# Reading a nanobody interface on 5-formyltetrahydrofolate cyclo-ligase

The target is 5-formyltetrahydrofolate cyclo-ligase from Glycomyces, an enzyme of folate metabolism. Its site combines an arginine-rich helix near the N-terminus, a short strand and several loops. The binder is a 125-residue nanobody that approaches with its three binding loops, CDR1, CDR2 and CDR3.

Target sequence: MHESKRAARRALLEARTAMPGAARAAADVATWKSLRDFLIEAVDEGATVAAYRPFGAEPGSALEPELPERLAVVYRVIVPVLLPDNDLAWERVSGETAQEEPGRPEPEQAGGPPRIEDAAAVIVPGLAVSHDGMRLGRGGGSYDRALARVGPGVPVVALLRDGEFGVEVPAEPHDRPVTGVITPSKGFVSLR

Starting nanobody: QVQLQESGGGLVQAGGSLRLSCAASGRTDDVLIMGWFRKAPGKEREFVAAIDLSGGPTYYADSVKGRFAFSRDNAKNTVYLQMNSLKPEDTAVYYCVADYEAGGDDFKEEDFDYWGQGTQVTVSS

Here is the predicted structure of the unmutated complex.
Amino acid sequence: MHESKRAARRALLEARTAMPGAARAAADVATWKSLRDFLIEAVDEGATVAAYRPFGAEPGSALEPELPERLAVVYRVIVPVLLPDNDLAWERVSGETAQEEPGRPEPEQAGGPPRIEDAAAVIVPGLAVSHDGMRLGRGGGSYDRALARVGPGVPVVALLRDGEFGVEVPAEPHDRPVTGVITPSKGFVSLR
Amino acid sequence: QVQLQESGGGLVQAGGSLRLSCAASGRTDDVLIMGWFRKAPGKEREFVAAIDLSGGPTYYADSVKGRFAFSRDNAKNTVYLQMNSLKPEDTAVYYCVADYEAGGDDFKEEDFDYWGQGTQVTVSS
Repeated sequence: MHESKRAARRALLEARTAMPGAARAAADVATWKSLRDFLIEAVDEGATVAAYRPFGAEPGSALEPELPERLAVVYRVIVPVLLPDNDLAWERVSGETAQEEPGRPEPEQAGGPPRIEDAAAVIVPGLAVSHDGMRLGRGGGSYDRALARVGPGVPVVALLRDGEFGVEVPAEPHDRPVTGVITPSKGFVSLR
Repeated sequence: QVQLQESGGGLVQAGGSLRLSCAASGRTDDVLIMGWFRKAPGKEREFVAAIDLSGGPTYYADSVKGRFAFSRDNAKNTVYLQMNSLKPEDTAVYYCVADYEAGGDDFKEEDFDYWGQGTQVTVSS
């Protein structure tokens, strides 16, 4: 299982790194438009959206401003912080809704650090998604743990490059399938 | 492909310090983890330290915790291993390693596809 996943990840990453920069930028613009349109219909303004900060050649990596900041114009955006035990904590993206001054009242939501359980939609990275919605990540298992905490009925959408949807991905017993994917050429594809 | 170039090895007295450097080149944008292994005479390669380059934590083998400090230059694909309070047992060839995948917290040789040539560290009594 691990050796099979490792070989698949290497091949997918190699294809991403071989992508010319202009093609990457065009793919990211198309992906952003589809993501924006999906979220307008799926969640209210000001809702909590869990997203990611693109690393390397991940979808969104060529956007300026970066994906979390783009989303934070409309939504309360949280992004992951990797912990030493490979679990994820979450931090709020700085935006115009954050209170920075001492003595201001805190928002009415639950106190303490942001939680993925509060997300109305979850936007996830991944290298591939199978037809059944199984996501292949970069290893470590941190997103699989985090997605187990997401409420039923909450949309979970993976951002992919073309060719990354429909790839065989071995399922683990407790893996939550994604509910949709976005690719540059097909836009949003529901898997529900 | 990723190429790794170590530097900073040498001879040092017990109790002394060295700083190892590793520069990564090639297709580095997606390198997620970099680290160090070492090979002492008569022993198998052992994990020393690793850092998650996406902003994640640094990991250390128990044998070096508190004595070695791993860091990176955020503007470069370069990582450093500051080795303090060196002991004769730290004598080894130190290899920089890298991979595109996240590891767990139990790093093994086979978790890393890319290896440097190694740099010798010798700690004398």

Residues are numbered sequentially along each chain, without an antibody numbering scheme. All structures and outcomes here are computer predictions, not measurements. Each round is compared with the baseline, the best design up to that point.

## Around the target's Leu82, Pro84 and Phe55

Round 1 makes the change D105T in CDR3, where the aspartate only grazes the target's Pro84 and Asn86. The design ranks better and becomes the baseline. Thr105 rests against target Asp85, and binder Leu53 gains contact with target Phe55. Removing a negative charge beside an acidic residue probably helps.

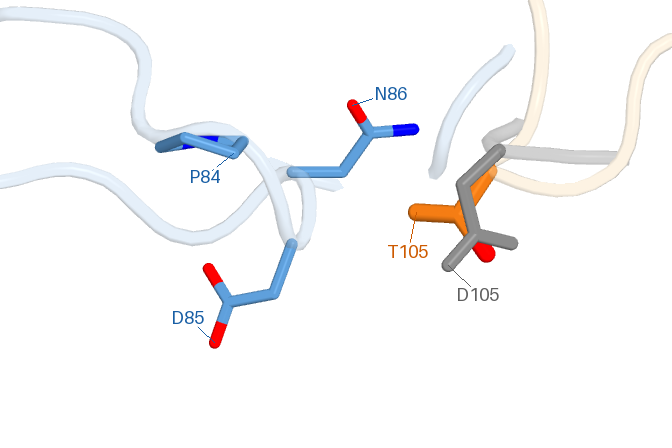
D105T beside target Pro84, Asp85 and Asn86, with the old side chain gray, the new one orange and target residues blue. Throughout, dashed lines are the polar contacts of just the one model drawn; the text goes by what most predictions agree on, which may be fewer bonds.

Round 2 pairs P57E with Y59F in CDR2. The proline lies against target Leu82 and Pro84, while the tyrosine touches Pro84 and hydrogen-bonds to Asn86. The pair ranks far worse, and no reliable binding arrangement emerges. A charge on a nonpolar patch or the missing hydroxyl could be responsible.

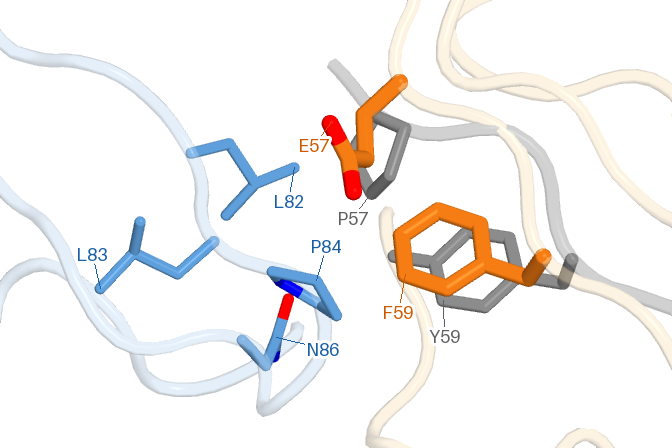
P57E and Y59F near target Leu82, Pro84 and Asn86.

In round 3, L53K replaces the CDR2 leucine that leans on target Phe55. Predicted affinity is lower. The lysine hardly reaches the ring, and binder Leu32, Tyr59 and Ala102 each lose a contact. A flexible, charged chain seems a poor substitute for leucine against an aromatic surface.

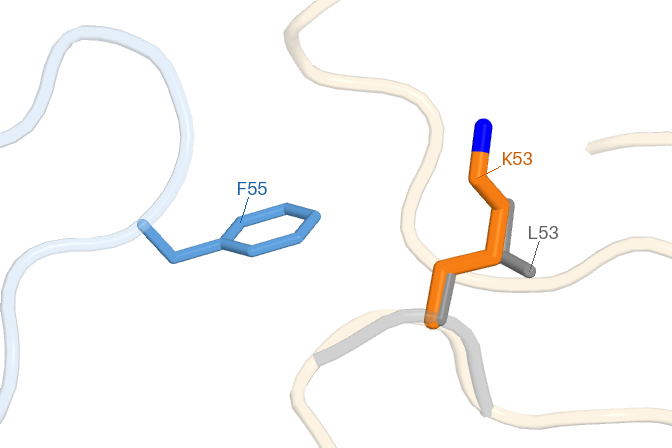
L53K beside target Phe55.

## The target's arginines and neighboring loops

Round 4 combines D30Y in CDR1 with Y100W in CDR3. Both old residues touch target Leu13 and hydrogen-bond to Arg138 through their backbones. Asp30 also forms a salt bridge with Arg138 and bonds to the backbone of target Ala57.

Together the changes are predicted to be harmful. Tyr30 touches target Leu13 and Thr17 but gives up the salt bridge and the Ala57 bond, while Trp100 spreads across Arg6, Arg9, Arg10 and Leu13. Added bulk may not repay the lost polar contacts, though neither change is isolated.

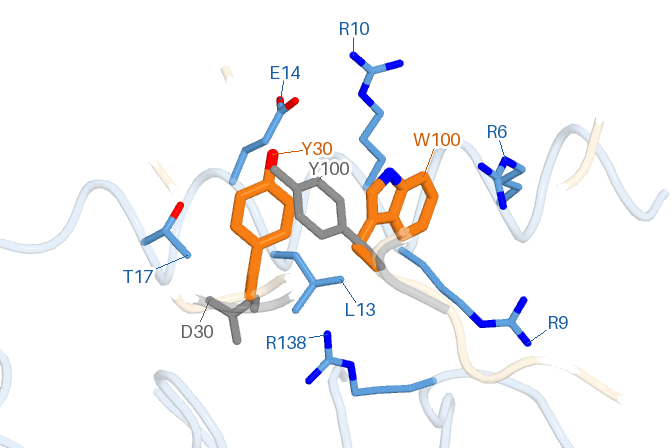
D30Y and Y100W among target Arg6, Arg9, Arg10, Leu13, Thr17 and Arg138.

Round 5 tries D29E, at a CDR1 aspartate that just brushes target Phe55 and Gly56. Predicted affinity is higher, and the change is kept. Glu29 forms a salt bridge with target Arg24 and settles against Gly56 and Ala57. One extra methylene apparently brings the same charge within reach of a partner.

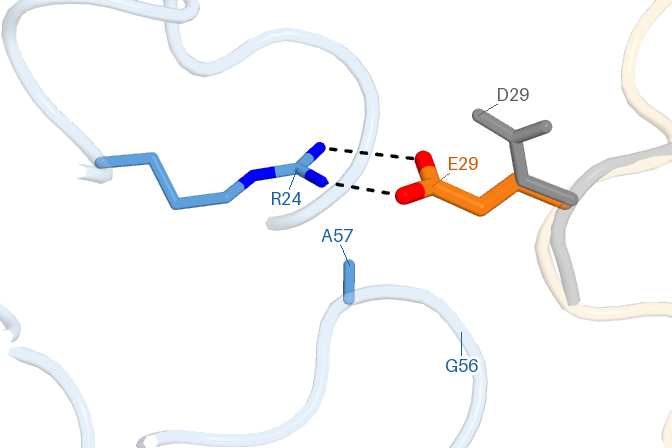
D29E with target Arg24, Gly56 and Ala57.

Round 6 brings E101Q and A102D to CDR3. Glu101 forms salt bridges with target Arg6 and Arg9, and Ala102 touches Gly139 while pairing backbone to backbone with Arg138. The design ranks about the same, so the baseline stands.

Gln101 hydrogen-bonds to target Arg9 and the Arg6 backbone, and Asp102 extends the backbone pairing to Gly140. Elsewhere, binder Asp30 and Tyr100 lose touch with target Leu13. Gains and losses may simply cancel.

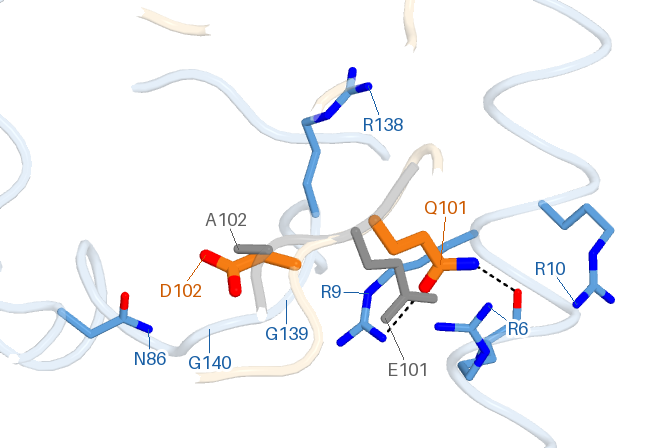
E101Q and A102D near target Arg6, Arg9 and Arg138 through Gly140.

Round 7 makes three changes: G56K, Y59R and D99E. The binder's Gly56 skims target Leu82, Tyr59 lies on Pro84, and Asp99 forms a salt bridge with Arg6. Predicted affinity is far lower, with no dependable pose. Two added positive charges may suit this arginine-rich site badly, but the longer acid at 99 could also contribute.

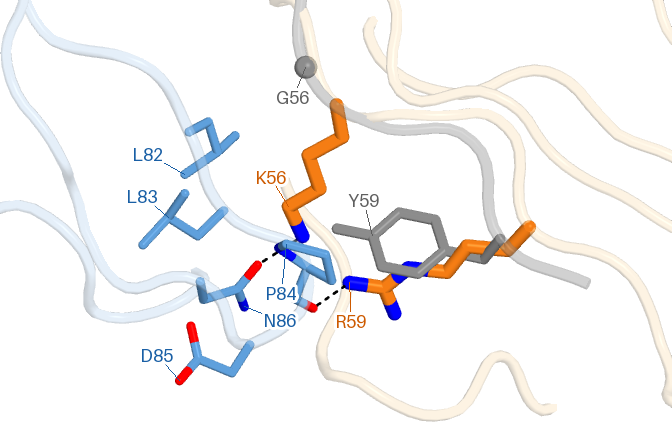
Y59R and G56K beside target Leu82 through Asn86.

Round 8 combines D30N, G55A and A102D. Asp30 contacts target Leu13, Thr17, Ala57 and Arg138. Binder Gly55 has no lasting contact, and Ala102 sits at target Arg138 and Gly139. This design ranks worse.

Asn30 keeps its hydrogen bonds without the salt bridge, Asp102 again reaches target Gly140, and binder Arg27 loses its hold on target Glu14 and Thr17. Ala55 makes no steady contact, though replacing glycine might strain the loop. The cause remains unresolved.

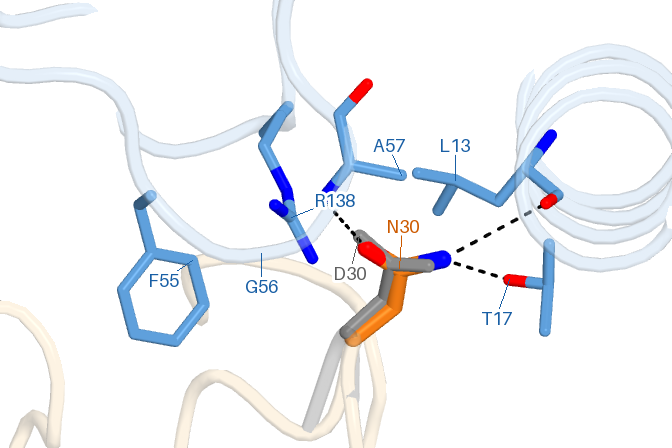
D30N among target Leu13, Thr17, Ala57 and Arg138.

Round 9 tests D99I alone, replacing the aspartate paired with target Arg6. The change is predicted to be very harmful, and the binder finds no convincing placement. Isoleucine cannot form the salt bridge, which suggests that this short acid anchors CDR3 or helps shape it.

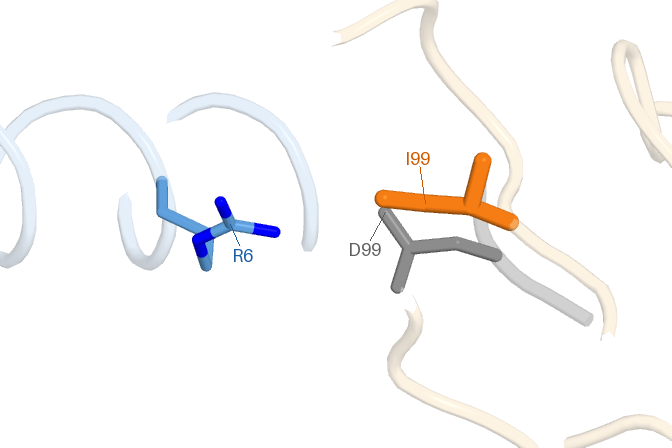
D99I beside target Arg6.

Round 10 joins Y100E with E101D. Tyr100 touches target Leu13 and bonds to Arg138 through its backbone, and Glu101 pairs with Arg6 and Arg9. The result ranks much worse, without a trustworthy pose. Losing the ring or shortening the neighboring acid may outweigh any benefit from extra negative charge.

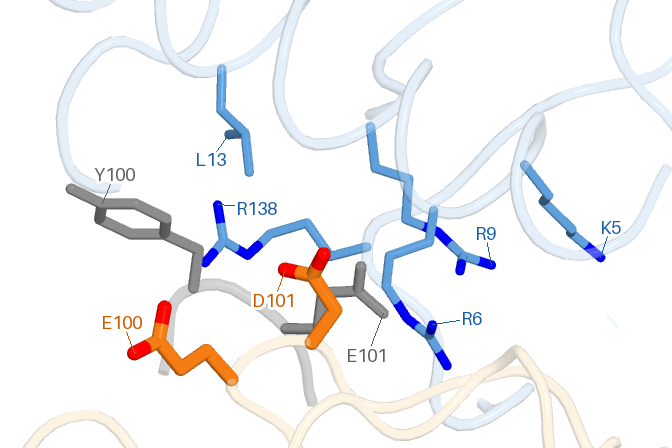
Y100E and E101D near target Arg6, Arg9, Leu13 and Arg138.

## CDR2 facing the target's Phe55 and Leu82

Round 11 introduces S54E, where the serine touches target Phe55. Predicted affinity is essentially unchanged, and the change is not kept. The binder adopts a different pose, with Glu54 forming a salt bridge to target Arg135 and contacting Pro125, Gly137, Arg138 and Tyr143. These contacts belong to another arrangement, so they do not add to the original interface.

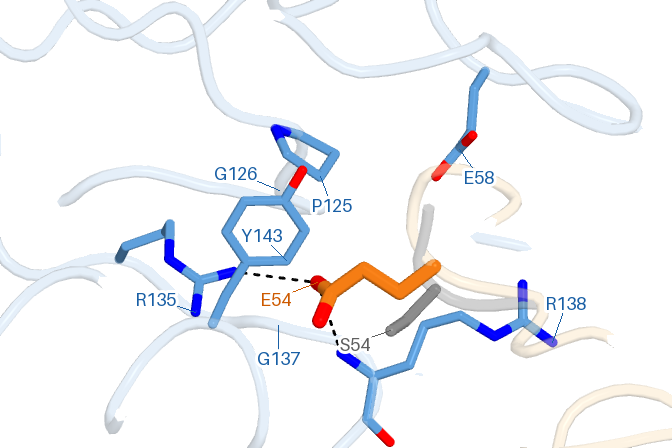
S54E with target Pro125, Arg135, Arg138 and Tyr143, the old binder overlaid on the new pose.

Round 12 repeats S54E alongside D52N, whose aspartate lies against target Leu82. The pair is predicted to be helpful and joins the baseline. Asn52 stays on Leu82, Glu54 rests on Phe55 despite the like charge of target Glu58 nearby, and binder Tyr59 gains a bond to the Pro84 backbone. Neutralizing position 52 may suit the leucine and offset the new acid, but D52N is never tested alone.

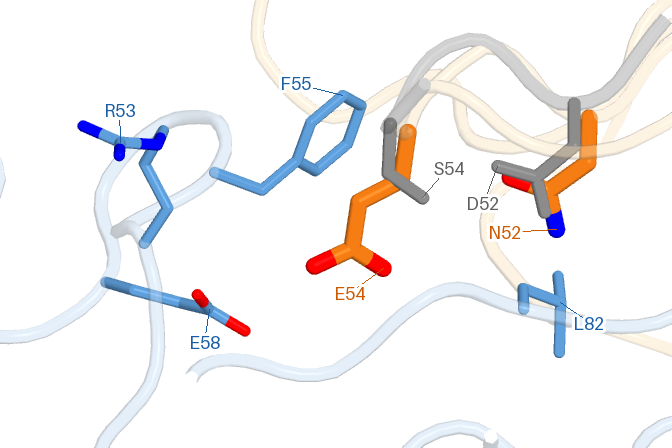
S54E and D52N near target Phe55, Glu58 and Leu82.

## Along the first helix and the Arg138 loop

Round 13 isolates E101Q, at the glutamate that bridges target Arg6 and Arg9. It is predicted to be harmless but brings no gain, and is set aside. Gln101 touches and hydrogen-bonds to both residues, while binder Asp30 regains its salt bridge with target Arg138. A neutral polar group appears sufficient at 101.

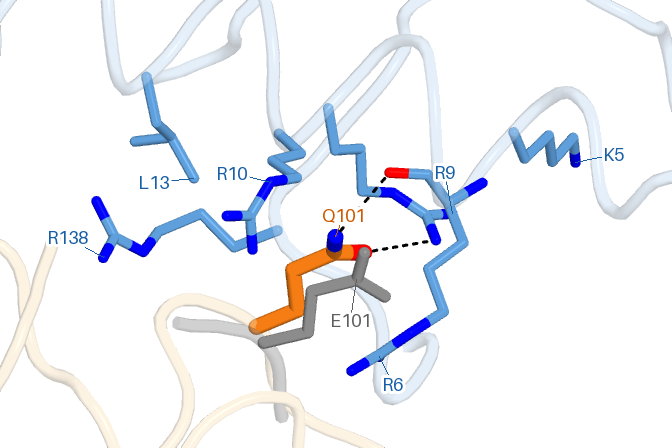
E101Q beside target Arg6 and Arg9.

Round 14 combines P57V, E101Q and A102D. Pro57 covers target Leu82 and Pro84, Glu101 pairs with Arg6 and Arg9, and Ala102 bonds to the Arg138 backbone. The design ranks better, and all three changes carry forward.

Val57 keeps the nonpolar contacts, and Gln101 repeats its hydrogen bonds. Asp102 adds bonds to target Asn86 and Gly140. Binder Tyr59 also bonds to Asn86, while binder Gly103 releases it and Thr105 leaves target Asp85. The CDR3 pair made no difference in round 6, which hints at a role for valine, but the baseline has since changed and no single change can be credited.

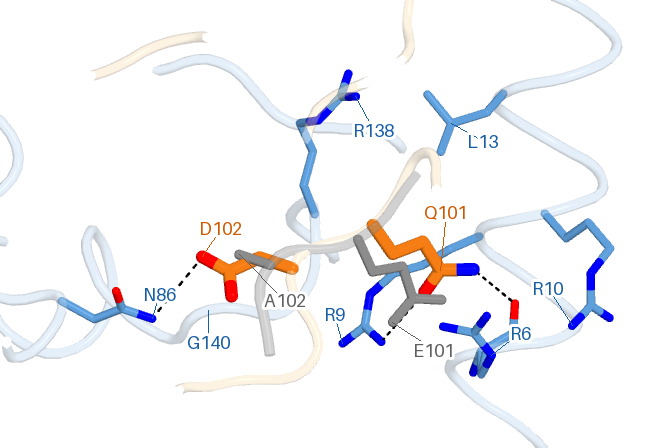
E101Q and A102D among target Arg6, Arg9, Asn86, Arg138 and Gly140.

Round 15 tries D30N by itself. The aspartate hydrogen-bonds to target Thr17, Ala57 and Arg138, and forms a salt bridge with that arginine. The ranking holds level, and Asp30 stays. Asn30 loses Arg138 but keeps the other bonds and adds one to the target's Leu13 backbone. Small size and hydrogen bonding may matter more here than charge.

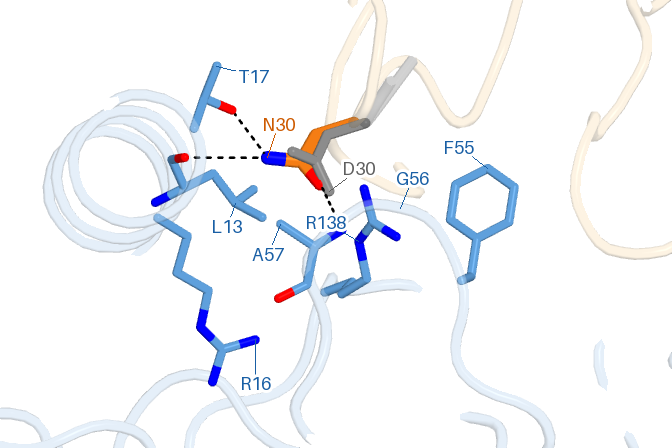
D30N near target Leu13, Thr17, Ala57 and Arg138.

Round 16 makes M34V, E54F and Q101V. Met34 has no stable target contact, Glu54 lies on target Phe55 near Glu58, and Gln101 hydrogen-bonds to Arg6 and Arg9. Predicted affinity is lower. Phe54 touches target Phe55 and Leu82, Val34 stays off the interface, and Val101 merely rests on Arg9. The lost hydrogen bonds are a plausible cause, although either other change could share the blame.

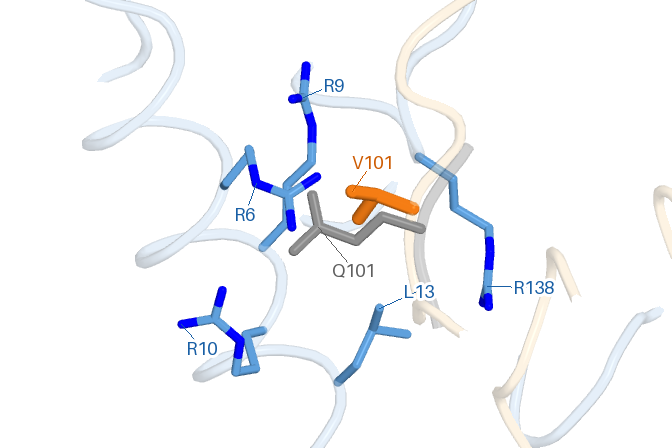
Q101V near target Arg6 and Arg9.

Round 17 tests Y100E alone, where the tyrosine's backbone bonds to target Arg138. The design ranks far worse. The pose shifts, and Glu100 has no persistent target contact. A backbone bond needs no particular side chain, so the ring may act by holding CDR3 in shape.

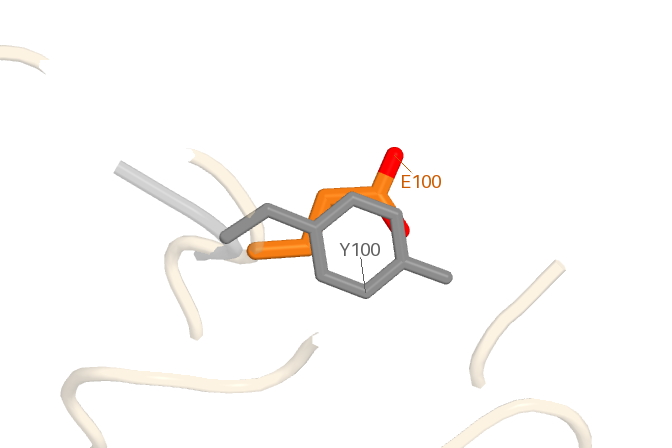
Y100E with the old binder overlaid on the new pose and no target residue close enough to draw.

## What the target wants

The best design overall comes from round 14 and carries D29E, D52N, S54E, P57V, E101Q, A102D and D105T. It ranks far better than the start, and its interface is predicted with confidence.

Final nanobody: QVQLQESGGGLVQAGGSLRLSCAASGRTEDVLIMGWFRKAPGKEREFVAAINLEGGVTYYADSVKGRFAFSRDNAKNTVYLQMNSLKPEDTAVYYCVADYQDGGTDFKEEDFDYWGQGTQVTVSS

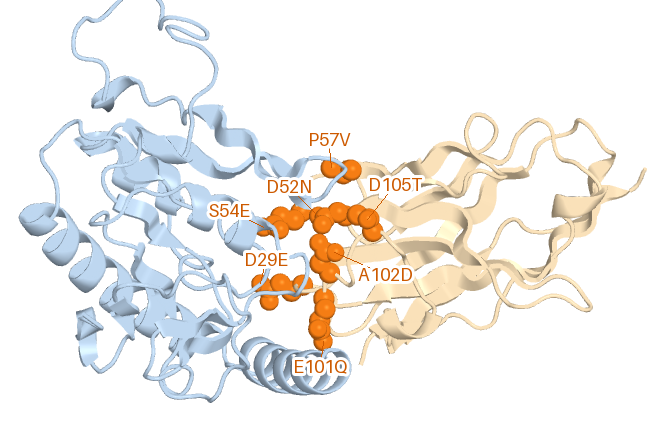
The final complex, with the target pale blue, the binder pale orange and side chains that differ from the start as orange spheres.

The predictions favor precisely placed acids: binder Glu29 reaching target Arg24, Asp99 meeting Arg6, and the untested Asp113 bridging Arg6 and Arg10. Binder position 30 accepts aspartate or asparagine, and 101 accepts glutamate or glutamine. In CDR3, Tyr100 is worth keeping, Asp102 fits the target's Arg138 loop, and neutral threonine is preferred at 105 near target Asp85.

In CDR2, the predictions favor leucine at 53, Asn52 together with Glu54, a compact nonpolar residue at 57 against target Leu82 and Pro84, and tyrosine at 59 toward Asn86.

They disfavor lysine at 53, isoleucine at 99 and glutamate at 100. Combined changes also advise caution with charge at 56, 57 or 59, large rings at 30, and a nonpolar residue at 101.